# Review of a minibinder against a Pseudofrankia CBS domain-containing protein

Target, a CBS domain-containing protein from Pseudofrankia: MGDVADLPVDAVMTTRVLVTTPDDDILLAWELMIHAGIRHLPVVDGSRLVGLIDDRRLASECMVRPLAARSVRDLVDHPPLRVRRDASLRDVAARMAADRTDAVCVTTPAGDLIGVVTTSDLVRALAGGLPAHREATATTMTPVLFRLTPVLPADS

Starting minibinder, 86 residues: SKEEKFKNVNPEDYSEEELKEIYKEYSKYMYKKIDEAPEKVLKENPDLKPENYDSEEDFIDDFLPLHKEEMKKVIEKGFTKIEFKL

Co-folded model of the target and the binder:
Amino acid sequence: MGDVADLPVDAVMTTRVLVTTPDDDILLAWELMIHAGIRHLPVVDGSRLVGLIDDRRLASECMVRPLAARSVRDLVDHPPLRVRRDASLRDVAARMAADRTDAVCVTTPAGDLIGVVTTSDLVRALAGGLPAHREATATTMTPVLFRLTPVLPADS
Amino acid sequence: SKEEKFKNVNPEDYSEEELKEIYKEYSKYMYKKIDEAPEKVLKENPDLKPENYDSEEDFIDDFLPLHKEEMKKVIEKGFTKIEFKL
């Protein structure tokens, strides 16, 4: 009806998502989070979602042991919270609260990543701010060795 | 200095192989700074000790923002570019 909580998650989710792969180094994950201003970074194998890294996990790993010569694979130890595109925002918020997470990945039945929704997206929706997050935050600097490619469809 | 070296890299001045070698040295330098960051935070905040907290989760809640600020200092001195490919 008019209740924001009944909207499907694909109405508010971010579809142009910065991602990593298990073979990416952890320095890249830190650089993406700091320079792009994001706190959550999905990990994909091809298009299939296999993990989600957040700033809390990176910080706690730094406490335990040196990160040098480690890859993102070492941080993927269980599947991230995921939902289908038609999950309600009410259900998404309830799962975020239960799992104490600020982000949920949206996948197809086959497990392919199609979007990400954050607590900020839910807040924006409650404030009446739709459309979905169509562009990832990016920091432009002098080019070096790495390029980030959105894993989800975007205009080319 | 190493910071000046990495700051002034223009990819157009180097071959792909040279850029891979530059990144290798950059990443080695950056990982050293990243691995030192937790110790630096703990030294600068002597009351921030795991034994002062009821749970590891409570300790991380206080540690995380301080560590994030230190990581911002470390990473913002790095010179890796981020470029979207569409």
């Amino acid at each position: 009806m008019g209740d924001v909580a009944d909207l499907p998650v694909d109405a508010v989710m971010t579809t142009r998502v910065l991602v990593t792969t298990p073979d990416d180094d952890i320095l890249l994950a830190w650089e993406l989070m700091i320079h792009a201003g994001i706190r959550h970074l999905p990990v994909v194998d091809g298009s299939r979602l296999v993990g989600l890294i957040d700033d809390r996990r990176l910080a706690s790993e730094c406490m335990v042991r040196p990160l040098a010569a480690r890859s993102v694979r070492d941080l993927v130890d269980h599947p991230p919270l995921r939902v289908r595109r038609d999950a309600s925002l009410r259900d998404v918020a309830a799962r975020m609260a239960a799992d104490r997470t600020d982000a949920v990945c949206v996948t197809t039945p086959a497990g392919d990543l199609i979007g990400v929704v954050t607590t900020s997206d839910l807040v924006r929706a409650l404030a009446g701010g739709l459309p979905a997050h169509r562009e990832a935050t990016a920091t432009t600097m002098t080019p070096v060795l790495f390029r980030l490619t959105p894993v989800l469809p975007a205009d080319s | 200095s190493k910071e000046e070296k990495f700051k002034n890299v223009n990819p157009e001045d180097y071959s792909e192989e040279e850029l891979k070698e530059i990144y290798k040295e950059y990443s080695k330098y950056m990982y050293k700074k990243i691995d030192e960051a937790p110790e630096k935070v703990l030294k600068e905040n002597p009351d921030l000790k795991p034994e002062n907290y009821d749970s590891e989760e409570d300790f991380i809640d206080d540690f995380l923002p301080l560590h994030k600020e230190e990581m911002k200092k470390v990473i913002e001195k790095g010179f890796t570019k981020i470029e979207f490919k569409l």

The site spans two helical stretches of the target, one bearing Leu27, Trp30 and Ile34, the other Asp55, Arg56, Cys62 and Met63, plus loops around Leu67 and Leu148. The binder covers this mixed hydrophobic and charged surface with helices 2 and 3 and its C-terminal loop. All structures and binding effects here are computed rather than measured, and may be mistaken.

Each mutant is made from, and compared with, the working design, meaning the best so far.

## 1. Glu56→Tyr + Ile82→Leu + Glu83→Asn

Predicted binding is essentially unchanged, and the starting design stays. The binder's Tyr56 and Asn83 only graze the target. In the C-terminal loop, Leu82 keeps target Leu148 and exchanges His35 for Leu32, apparently an even trade.

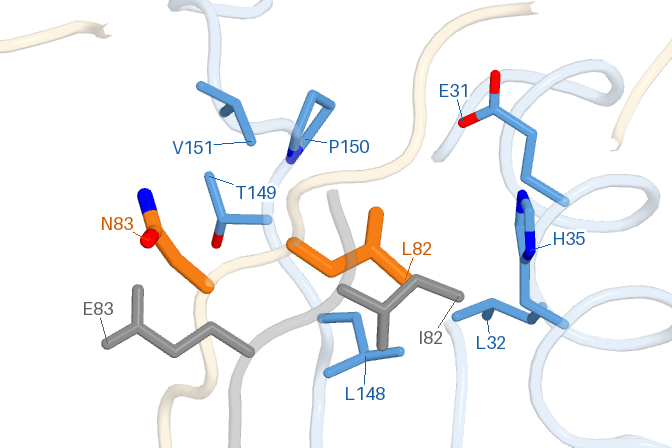
Ile82→Leu + Glu83→Asn near target Leu32, His35 and Leu148, with old side chains gray, new ones orange and target residues blue. Only one of the repeated predictions is pictured each time, with dashes for its possible hydrogen bonds; some don't hold up in repeat predictions, and the text doesn't count them.

## 2. Leu64→Glu + Met71→Phe

This helix 3 pair reduces predicted binding. Binder Glu64 replaces a hydrophobic side chain against target Arg56 and brings a negative charge close to Asp55. Binder Phe71 reaches beyond target Trp30 to Leu27 and Ile34, but binder His67 and Ile75 lose some packing. Repulsion, crowding or both could be responsible.

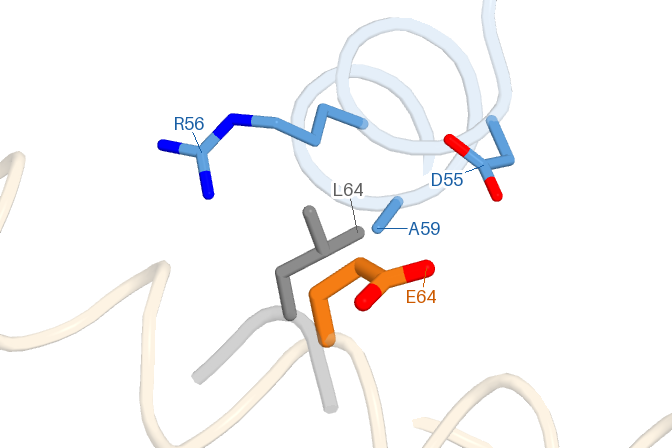
Leu64→Glu beside target Asp55, Arg56 and Ala59.

## 3. Phe59→Ile + Ile75→His + Glu76→Asp

Predicted binding is reduced, and the mutant cannot be placed reliably on the target. In the working design, Phe59 rests on target Met63, while Ile75 lies against target Trp30, Glu31, Ile34 and His35. Shrinking the first or making the second more polar may weaken that packing.

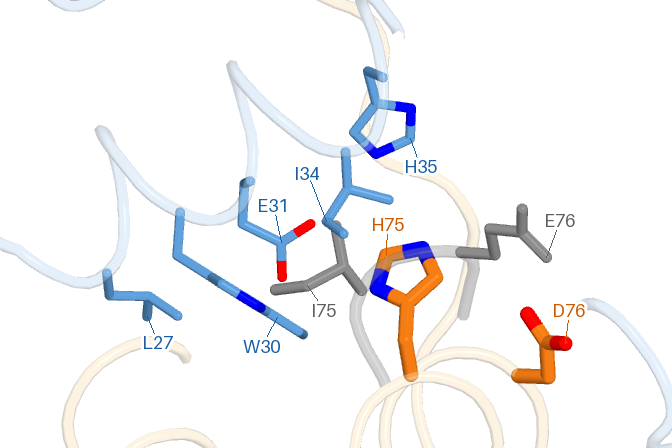
Ile75→His + Glu76→Asp near target Trp30, Glu31, Ile34 and His35.

## 4. Ile34→Met + Lys81→Ile

These mutations leave predicted binding about the same and are not kept. Binder Met34 turns glancing contacts with target Leu27, Trp30 and Leu67 into packing, and binder Ile81 finds target Val151. The binder also shifts, and the added contact brings no clear gain.

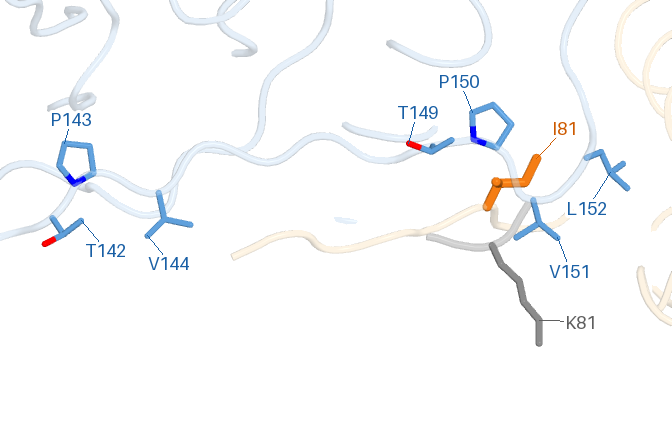
Lys81→Ile near target Pro150, Val151 and Leu152.

## 5. Lys72→Tyr + Leu86→Gln

With predicted binding effectively unchanged, the working design stands. Binder Tyr72 leans on target Ile34 as lysine did, suggesting that either a ring or lysine's hydrocarbon stem can serve. The binder's terminal Gln86 merely brushes target Val144.

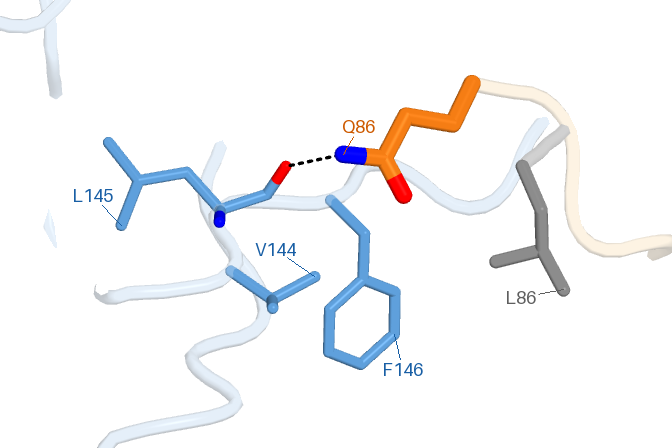
Leu86→Gln near target Val144, Leu145 and Phe146, with the old binder overlaid on the new pose.

## 6. Met71→Tyr + Ile75→Phe

Together, these aromatic substitutions reduce predicted binding. Both keep the old contacts, with binder Tyr71 adding target Ile34 and binder Phe75 adding target Leu27, while binder His67 loses target Ala59. The rings may be too bulky here, though the contacts alone do not explain the decline.

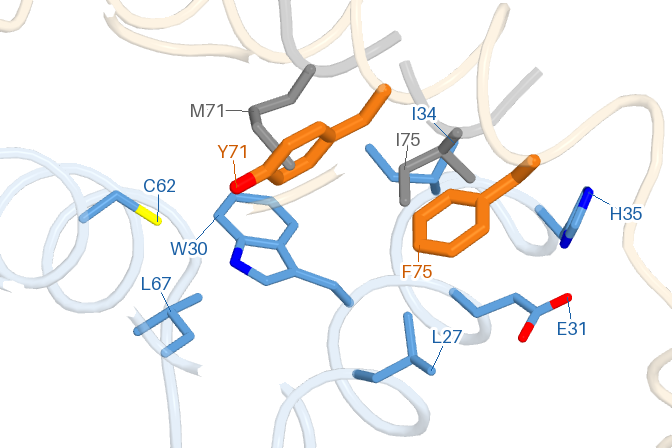
Met71→Tyr + Ile75→Phe around target Leu27, Trp30 and Ile34.

## 7. Pro38→Val + Glu83→Asn

Predicted binding is greatly improved, and this mutant becomes the working design. Binder Val38 keeps target Cys62 and adds Arg65, while binder Asn83 settles against target Val151. Binder Tyr31 moves its hydrogen bonds from the backbone of target Ile26 and Leu27 to Asp25 and the Arg70 backbone.

Replacing proline restores a backbone NH and may steady helix 2. Glu83→Asn also appears in the neutral mutant 1, which hints at a larger role for valine, but neither mutation is tested alone.

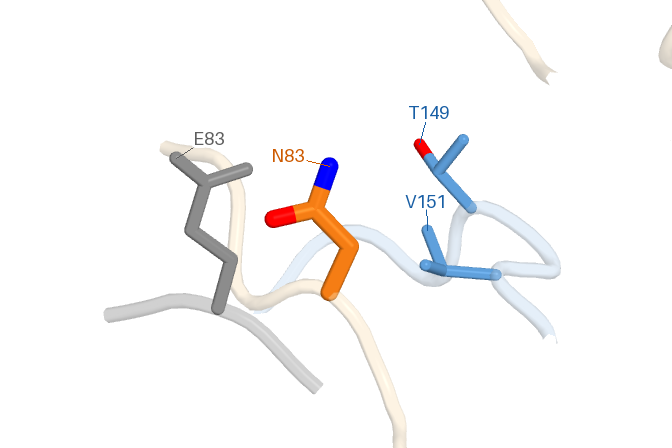
Glu83→Asn near target Thr149 and Val151, with the old binder overlaid on the new pose.

## 8. Tyr31→Gln + Leu64→Glu

Predicted binding is roughly unchanged, so neither is retained. Binder Gln31 gives up tyrosine's packing on target Ile26 and Leu27 but hydrogen-bonds to the backbone of Leu67 and Ala68. Binder Glu64 again sits near target Asp55. The pose moves, and a new salt bridge from binder Asp58 to target Arg100 may help offset the losses.

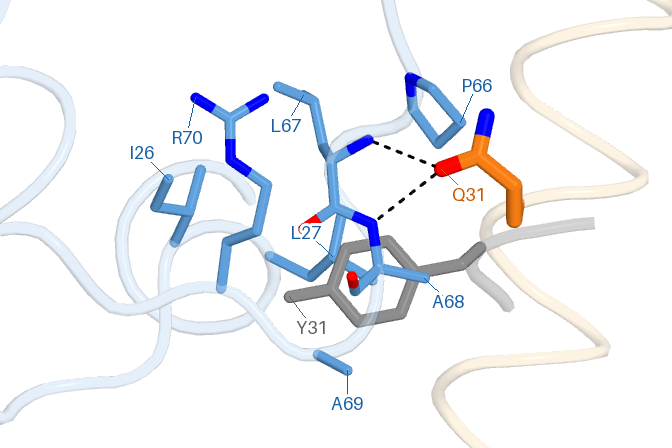
Tyr31→Gln among target Ile26, Leu27, Leu67 and Ala68.

## 9. Glu56→Tyr + Leu66→Pro + Ile82→Leu

This set improves predicted binding, and all three are carried forward. Binder Tyr56 hydrogen-bonds to target Ser60 as glutamate did, binder Pro66 makes no lasting target contact, and binder Leu82 keeps target Leu148 but loses Glu31. These contacts do not explain the gain. Tyr56 and Leu82 also occur in mutant 1, so the proline or the changed background may matter.

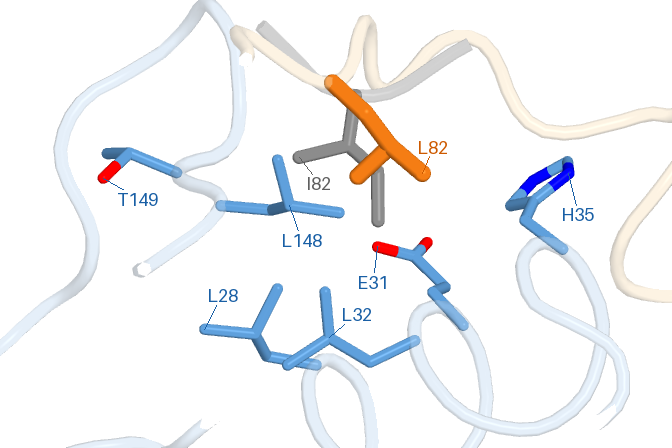
Ile82→Leu near target Glu31, Leu32 and Leu148.

## 10. Tyr23→Phe + Tyr26→Leu + Phe63→Gly

Predicted binding is sharply reduced, with no dependable model of the complex. The mutations remove the binder hydroxyls suited to bonding with target Asp25 (from Tyr23) and Glu31 (from Tyr26), plus the ring covering target Ala59 and Met63. Glycine may also loosen helix 3. The individual costs cannot be separated.

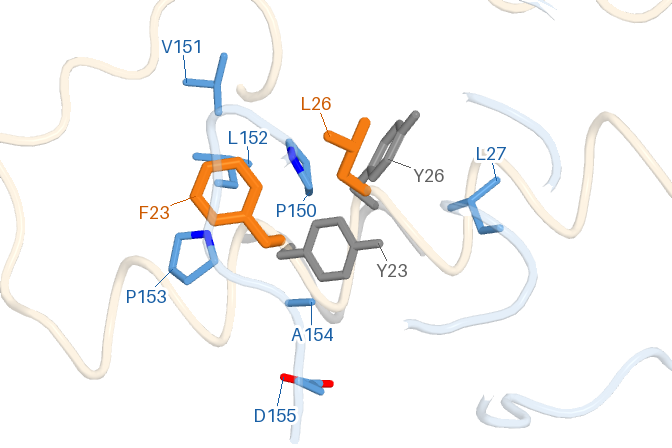
Tyr23→Phe + Tyr26→Leu near target Leu27, Leu152 and Pro153, with the mutant overlaid on the earlier design's pose.

## 11. Glu16→Asp + Leu42→Gly + Glu57→Asp

The result is reduced predicted binding. Binder Asp57 gains salt bridges to target Arg56 and Arg100, but binder Gly42 loses leucine's contact with target Met63, and binder Asp16 no longer skims target Pro153. Lost packing and a more flexible helix 2 plausibly outweigh the new charge pairs.

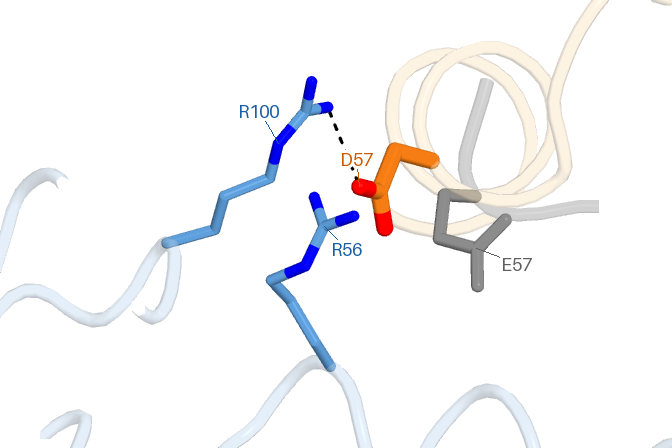
Glu57→Asp beside target Arg56 and Arg100.

## 12. Glu39→Val + Glu57→Met

Here predicted binding is greatly reduced, and the binder's placement is uncertain. Beforehand, binder Glu39 only grazes target Arg65, and binder Glu57 bonds to target Arg56 through its backbone, which methionine could also do. Losing negative charge near these arginines may matter, but the contacts do not account for so large a drop.

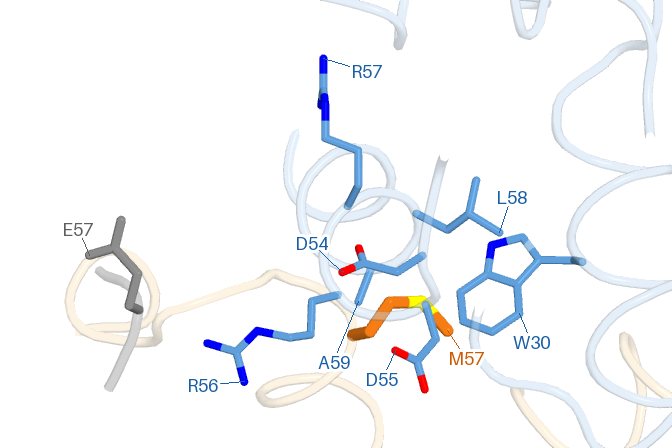
Glu57→Met near target Asp55, Arg56 and Arg57, with the mutant overlaid on the earlier design's pose.

## 13. Met30→Gly + Asp35→Glu

These helix 2 mutations reduce predicted binding. Binder Gly30 scarcely reaches target Leu27, which methionine covered. Binder Glu35 keeps the hydrogen bond to the target's Leu67 backbone but loses Pro66. Binder Tyr26 also releases target Leu27 and Glu31, suggesting a poorer seat for the helix.

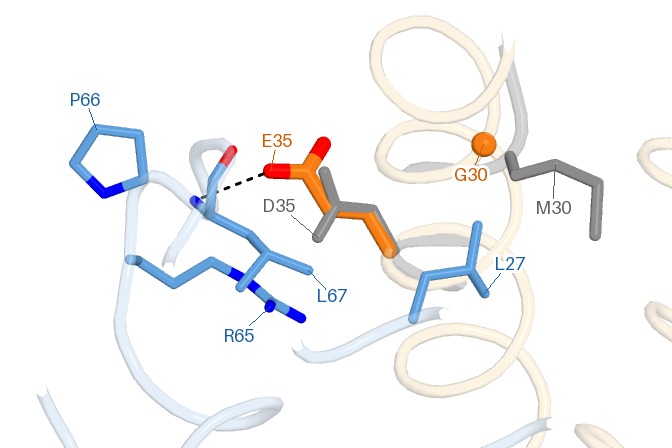
Met30→Gly + Asp35→Glu near target Leu27, Pro66 and Leu67.

## 14. Ile34→Leu + Ile60→Ala + Ile75→Met

Predicted binding is strongly reduced. Binder Leu34 trades target Cys62 for Trp30, binder Ala60 loses target Ser60, and binder Met75 keeps isoleucine's partners. Binder His67 also comes away from target Ala59 and Cys62. All three replacements are nonpolar, so size and shape probably matter at one or more of these positions.

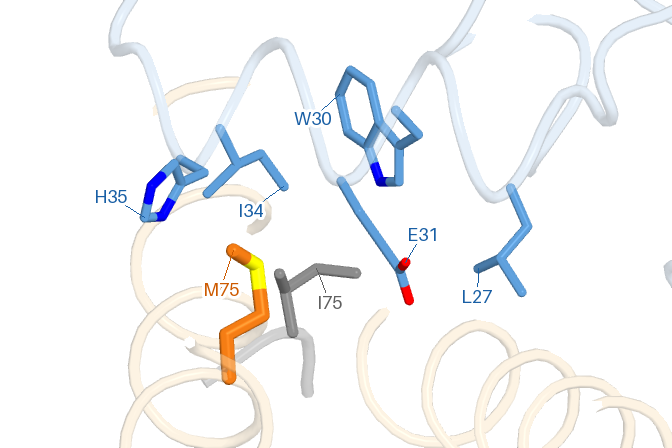
Ile75→Met beside target Glu31, Ile34 and His35.

## 15. Leu19→Phe + Ile22→Glu + Phe84→Tyr

Predicted binding is little changed, and the working design remains. Binder positions 19 and 22 lose target Pro153 and Leu152, respectively. Binder Tyr84 leaves target Phe146 and Leu148 for Leu28 and a hydrogen bond to Glu31. The lost contacts may be dispensable, or the new ones may compensate.

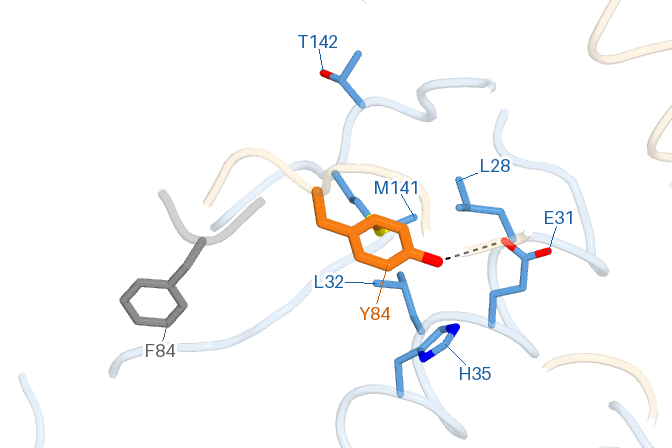
Phe84→Tyr near target Leu28 and Glu31, with the old binder overlaid on the new pose.

## 16. Leu19→Val + Asp35→Ala

This pair greatly reduces predicted binding. Binder Val19 loses target Pro153. Binder Ala35 loses aspartate's packing on target Pro66 and Leu67 and its hydrogen bond to the Leu67 backbone, and the binder shifts. That bond may help position helix 2, although mutant 8 loses it without penalty, perhaps because binder Gln31 bonds to the same loop.

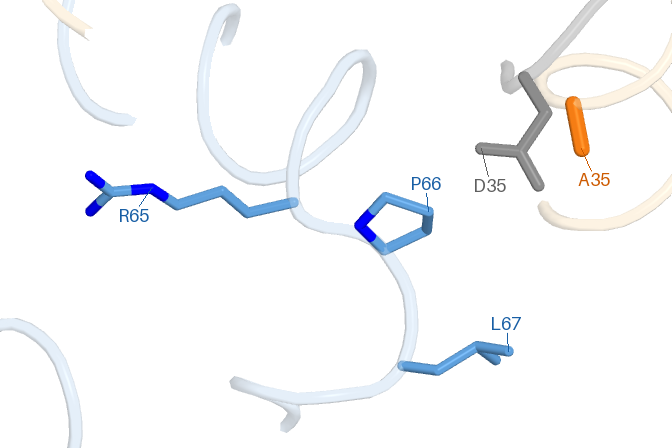
Asp35→Ala beside target Arg65, Pro66 and Leu67.

## The final design

Mutant 9 is the best overall, with predicted binding greatly improved over the start and a confidently modelled interface. It carries Pro38→Val + Glu56→Tyr + Leu66→Pro + Ile82→Leu + Glu83→Asn.

Final sequence: SKEEKFKNVNPEDYSEEELKEIYKEYSKYMYKKIDEAVEKVLKENPDLKPENYDSYEDFIDDFLPPHKEEMKKVIEKGFTKLNFKL

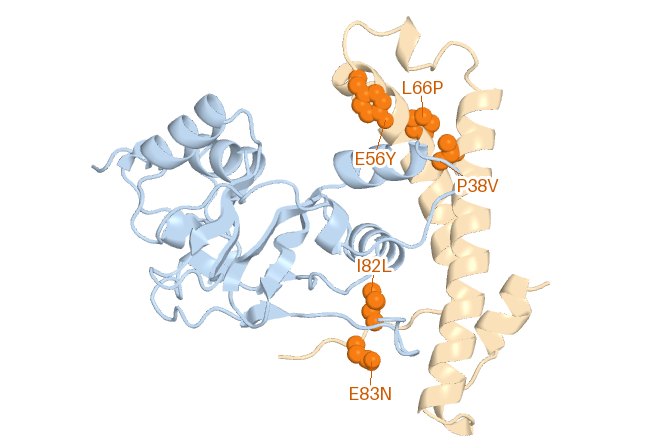
The final complex, with the target pale blue, the binder pale orange and side chains that differ from the start as orange spheres.

## What this target wants from a binder

Because mutations always come in groups, preferences at single positions are inferences. On binder helix 2, the predictions favor tyrosines at 23 and 26 for hydrogen bonds to target Asp25 and Glu31, and a polar partner, here binder Asp35, for the target's Leu67 backbone. They also favor hydrophobic cover from binder Met30, Ile34, Val38 and Leu42 over target Leu27, Cys62, Met63 and Leu67.

On helix 3, they favor keeping binder Phe59 and Phe63 against target Met63, Ile60 and the acidic residues 57 and 61 near target Arg56, and His67 against target Trp30, Ala59 and Cys62. Moderately sized nonpolar side chains, binder Met71 and Ile75, suit the patch at target Trp30 and Ile34. Contacts with the target's C-terminal tail appear more tolerant of change.

The predictions disfavor combinations that cut interface side chains down to glycine or alanine, put an aromatic ring at binder position 71, or remove both acids at 39 and 57. Extra contacts alone do not reliably improve predicted binding.